# Mutating a nanobody against a fungal lectin domain

The surface covered by the nanobody was made mostly of loops, with exposed aromatic rings, prolines and valines among polar groups. It belonged to a ricin B lectin domain-containing protein from Botryobasidium botryosum FD-172 SS1.

Target: MSIPANSTTSYLQVNSPDNRILNVTVYDGKPTLCVNDGTSGTKWTITLLPQNQFVDGKMYYTLKADDNSYLCPAPAGAGINLQHRTDFAYPWYLDQVSGGAYRIVDNVSTLAVGILNVNGIQLVSCDKGLVFRLLPTQVPS

Starting nanobody: QVQLVESGGGLVQAGGSLRLSCAASGSIASAKFVGWYRQAPGKQRELVAAIILRKIIEYADSVKGRFTLSRDNAKNTVYLQMNSLKPEDTAVYYCNVHLGTYYWGQGTQVTVSS

All structures and binding verdicts here came from computation, not experiment. Numbering runs sequentially along each chain rather than by an antibody scheme. Each round mutated the template, meaning the best nanobody so far.

## Round 1: Leu53 to Ile, Ile56 to Val

The pair gave a predicted loss. In the binder's CDR2 loop, Leu53 had lain against target Phe54, Tyr60, Pro91, Asn107 and Val108, and Ile56 against target Phe54 and Pro91. The variant could not be placed reliably, perhaps because altered branching and a shorter side chain fitted this greasy patch poorly.

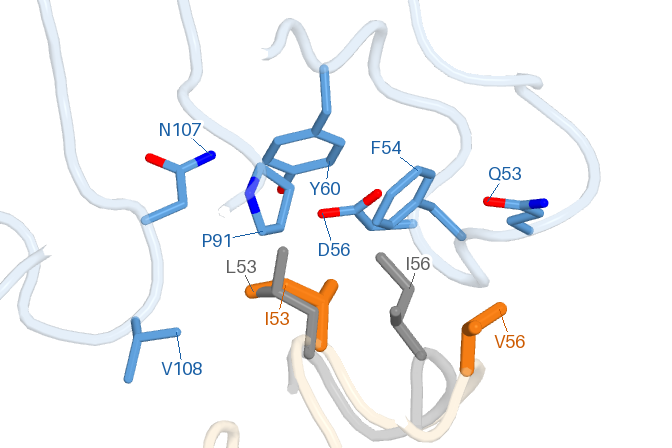
Leu53 to Ile and Ile56 to Val near target Phe54 and Pro91, with old side chains gray, new ones orange and target residues blue. Only one of the repeated predictions is pictured each time, with dashes for its possible hydrogen bonds; some don't hold up in repeat predictions, and the text doesn't count them.

## Round 2: Leu53 to Phe, Ile56 to Arg, Glu58 to Arg

A large predicted loss followed, leaving the binding geometry uncertain. Binder Glu58, also in CDR2, had rested against target Phe88. A rigid ring at binder position 53 or a charge at 56 may have disturbed the neighbouring hydrophobic patch.

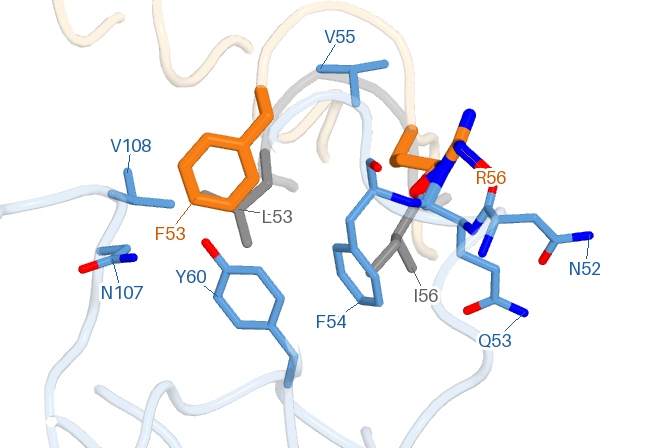
Leu53 to Phe and Ile56 to Arg near target Phe54, Val55 and Tyr60.

## Round 3: Ile52 to Leu, Leu53 to Ile, Glu58 to Ile, Tyr102 to Phe

These mutations produced a large predicted loss. Binder Ile52 had met target Phe88, Tyr90 and Pro91, while Tyr102 in CDR3 had met target Pro75 and Ile80. No dependable complex emerged despite the hydrophobic replacements, suggesting that greasiness alone was insufficient.

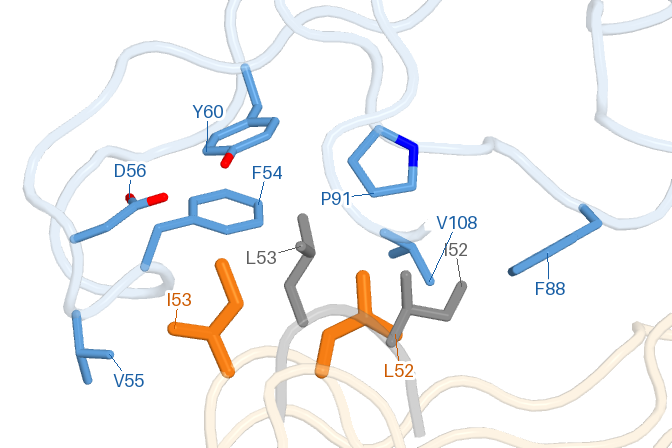
Leu53 to Ile and Ile52 to Leu near target Phe88, Pro91 and Val108.

## Round 4: Lys32 to Tyr, Ala50 to Val, His98 to Phe

The predicted loss was large. Binder Lys32 (CDR1) and His98 (CDR3) had hydrogen-bonded to the backbone of target Asn107 and Val108, respectively, while binder Ala50 only grazed target Phe88. The new contacts were unresolved, but phenylalanine's ring could not have replaced histidine's hydrogen bond.

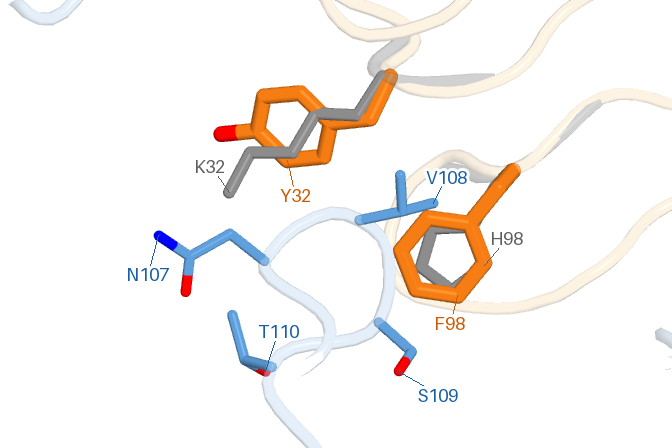
Lys32 to Tyr and His98 to Phe, overlaid on the earlier pose, near target Asn107 and Val108.

## Round 5: Ala50 to Gly, Leu53 to Val, Glu58 to Lys, Tyr102 to Phe

This set brought a large predicted loss and no trustworthy placement. Valine may have been too short to span the target patch that binder Leu53 had covered, though any of the mutations could have contributed.

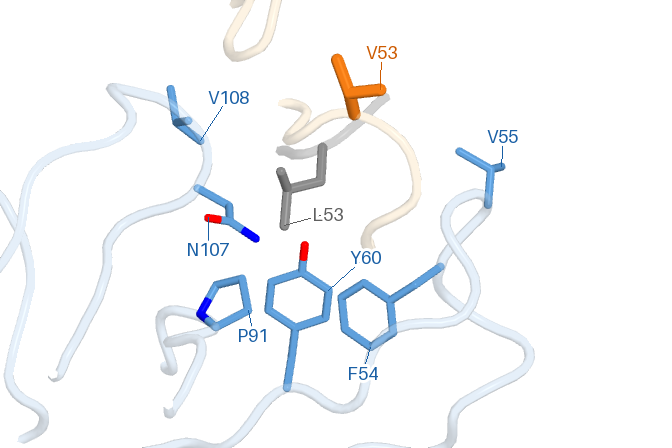
Leu53 to Val, overlaid on the earlier pose, near target Tyr60, Pro91 and Val108.

## Round 6: Leu53 to Phe, Lys55 to Gln, Ile56 to Glu, Glu58 to Asp

The result was a large predicted loss. Binder Lys55 had hydrogen-bonded to the backbone of target Asn52 and lain along target Gln53 and Val55. The variant's position was unclear; a carboxylate replacing binder Ile56 beside nonpolar rings was one plausible cost.

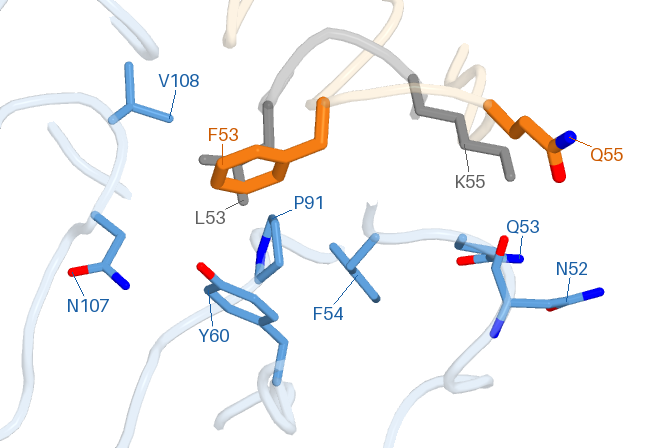
Leu53 to Phe and Lys55 to Gln near target Asn52, Gln53 and Phe54.

## Round 7: Ile52 to Phe, Tyr59 to Glu, Tyr102 to Arg

Together these caused a large predicted loss, with no reliable arrangement. Binder Tyr59 had only brushed target Asp87, but glutamate there risked repulsion. Phenylalanine may also have crowded the target rings around binder Ile52.

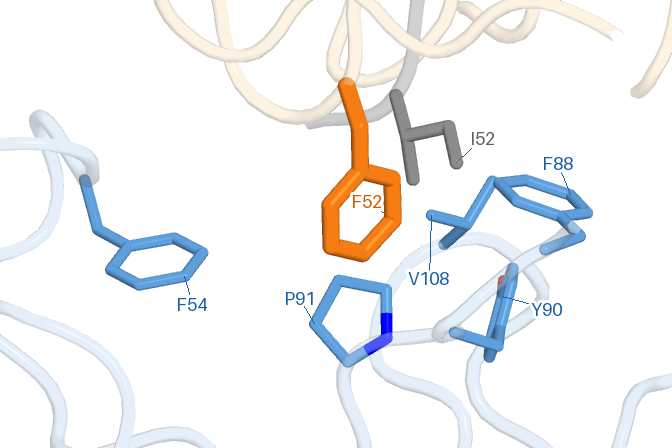
Ile52 to Phe near target Phe88, Tyr90 and Pro91.

## Round 8: Lys32 to Glu, Ile52 to Val, Arg54 to Asn

A large predicted loss resulted, and the starting design remained the template. Binder Arg54 had scarcely reached target Val55. The new contacts were unknown, but glutamate could not donate binder Lys32's hydrogen bond, and valine offered less surface than isoleucine.

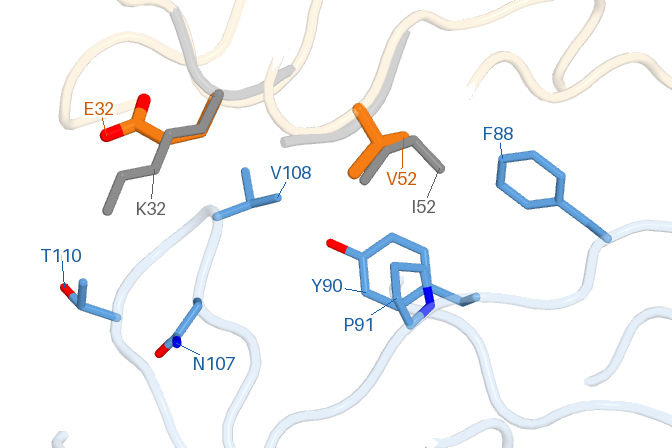
Ile52 to Val and Lys32 to Glu, overlaid on the earlier pose, near target Phe88 and Asn107.

## Round 9: Leu53 to Met, Lys55 to Ser

This pair gave a predicted gain and was carried forward. Binder Met53 kept only target Asn107 and Val108 from leucine's contacts. Binder Ser55 exchanged lysine's bond to target Asn52 for backbone hydrogen bonds with target Gln53 and Val55, and touched target Phe54. Binder Arg54 and Ile56 gained contact with target Val55 and Gln53, respectively, so a small serine may have let the loop settle closer.

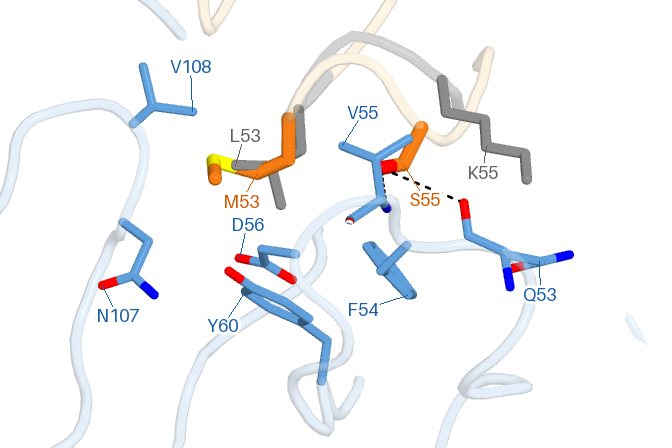
Leu53 to Met and Lys55 to Ser near target Gln53, Val55 and Val108.

## Round 10: Met53 to Leu, Ile56 to Met, Glu58 to Ala

The trio yielded a predicted gain and entered the template alongside Ser55. Binder Leu53 recovered target Phe54, Tyr60 and Pro91. Binder Met56 kept target Phe54 and Pro91 but lost Gln53, while binder Ala58 still met target Phe88. Fuller hydrophobic coverage, or removing an acid beside a ring, could have helped.

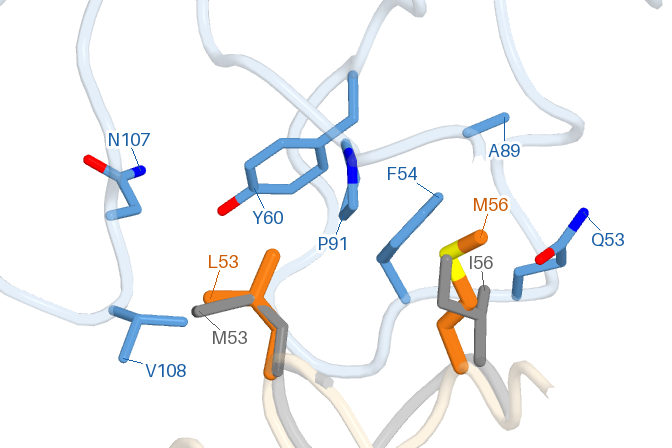
Met53 to Leu and Ile56 to Met near target Phe54, Tyr60 and Pro91.

## Round 11: Ile52 to Trp, Met56 to Asn, Tyr59 to Arg, His98 to Tyr

The outcome was a large predicted loss, without a credible docking. Tryptophan may have overfilled binder Ile52's place by target Phe88, while asparagine put a polar group where binder Met56 had met target Phe54 and Pro91.

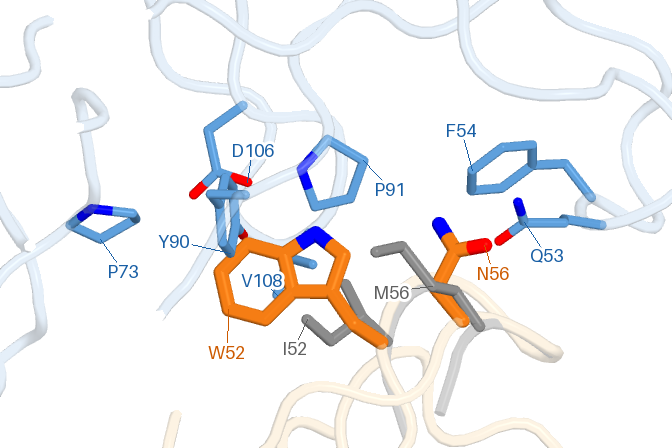
Ile52 to Trp and Met56 to Asn, overlaid on the earlier pose, near target Phe54, Tyr90 and Pro91.

## Round 12: Ser55 to Lys, Met56 to Ile, Ala58 to Arg, Tyr59 to Trp

A predicted gain made this variant the template. Binder Arg58 kept alanine's contact with target Phe88 and added hydrogen bonds to target Gln53 and the Ala89 backbone. Binder Lys55 bonded to the backbone of target Phe54, where serine had used Gln53. Binder Ile56 met target Gln53, Val55 and Pro91, binder Leu53 traded target Phe54 for Val55, and binder Trp59 made no lasting contact.

Arginine's reach plausibly helped, although it was not tested alone and had also appeared, with different partners, in round 2's predicted loss.

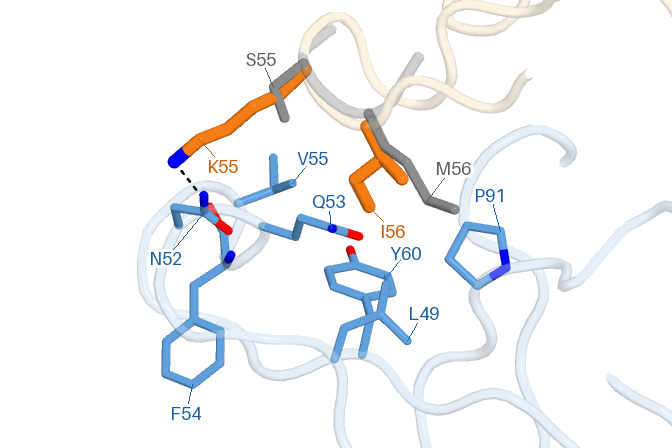
Met56 to Ile and Ser55 to Lys near target Gln53, Phe54 and Val55.

## Round 13: Lys32 to Leu, Leu53 to Asp, His98 to Gln

These changes led to a large predicted loss and an unsettled complex. Leucine could not supply binder Lys32's bond to target Asn107, and aspartate brought charge to binder Leu53's place among target Val55, Tyr60 and Val108. Either could have been costly.

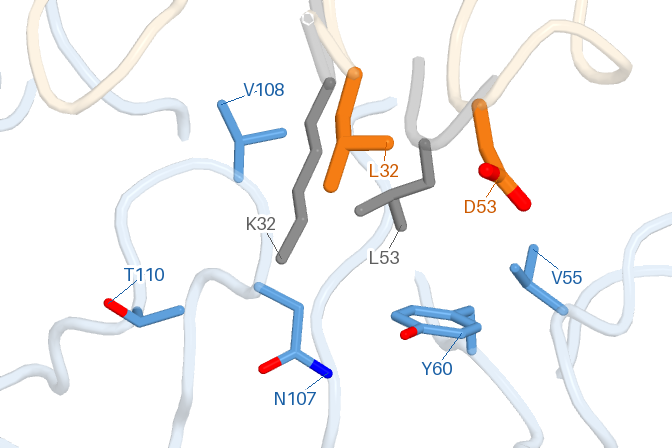
Leu53 to Asp and Lys32 to Leu, overlaid on the earlier pose, near target Tyr60, Asn107 and Val108.

## Round 14: Lys55 to Arg, Arg58 to Met

The pair registered a predicted loss. Binder Met58 touched target Leu49, Phe88 and Pro91 but gave up arginine's hydrogen bonds. Binder Arg55 bonded to the backbone of target Asn52 as well as Phe54. Elsewhere, binder Ile56 gained target Tyr60 and binder Tyr102 lost target Gly79. The additions apparently did not repay the forfeited contacts.

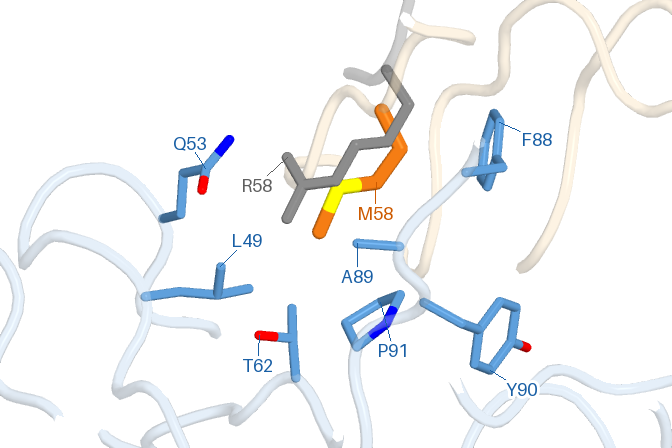
Arg58 to Met near target Leu49, Gln53, Phe88 and Ala89.

## Round 15: Lys32 to Leu, Arg58 to Lys, Asn96 to Gln

A large predicted loss left the template unchanged. Binder Asn96, in CDR3, had only skimmed target Pro75. With no secure placement, the cause stayed open: binder position 32 lost its hydrogen-bond donor, and lysine may not have bridged target Gln53 and Ala89 as binder Arg58 had.

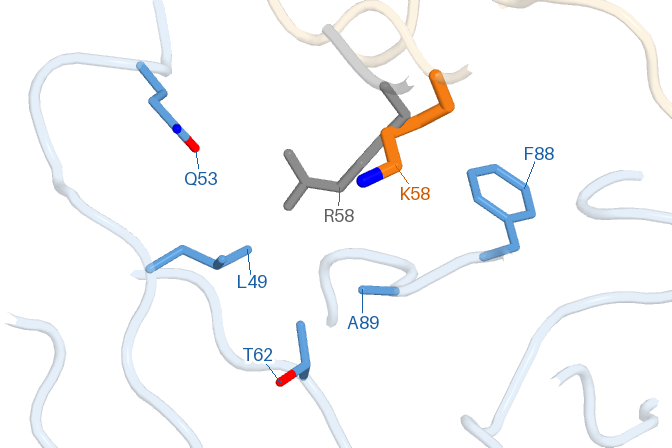
Arg58 to Lys near target Gln53, Phe88 and Ala89.

## The best design and what the target wants

The round 12 design was best overall, with a confidently modelled interface and a large predicted gain over the start. Its only net mutations were Glu58 to Arg and Tyr59 to Trp.

Final nanobody: QVQLVESGGGLVQAGGSLRLSCAASGSIASAKFVGWYRQAPGKQRELVAAIILRKIIRWADSVKGRFTLSRDNAKNTVYLQMNSLKPEDTAVYYCNVHLGTYYWGQGTQVTVSS

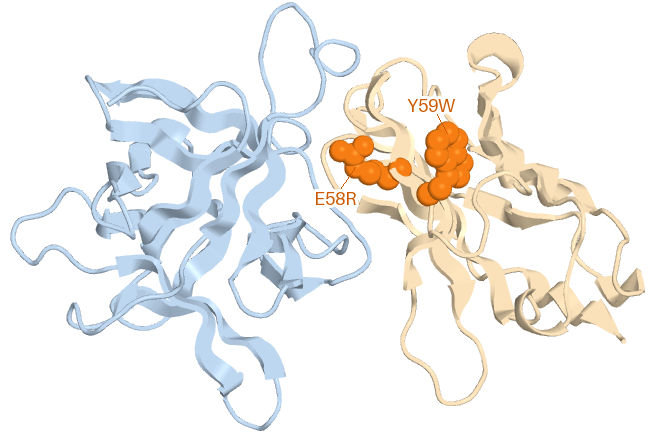
The final complex, target pale blue and binder pale orange, with side chains differing from the start as orange spheres.

The predictions favored a CDR2 of medium-sized aliphatic side chains: binder Ile52 against target Phe88 and Pro91, leucine or methionine at binder 53 by target Val108, and isoleucine or methionine at binder 56 by target Pro91. They also favored hydrogen-bond donors toward the target backbone, namely binder Lys32, lysine or serine at 55, and Arg58. Binder His98 covered target Val108 and Ser109, while binder Tyr37, Thr101, Tyr102 and Trp104 held the target loop from Pro75 to Gly79.

The predictions disfavored rings, β-branching or acid at binder 53, polar or shorter side chains at 56, and every tested replacement at 32, 52, 98 and 102. Since mutations always came in groups, these cautions described combinations rather than isolated effects.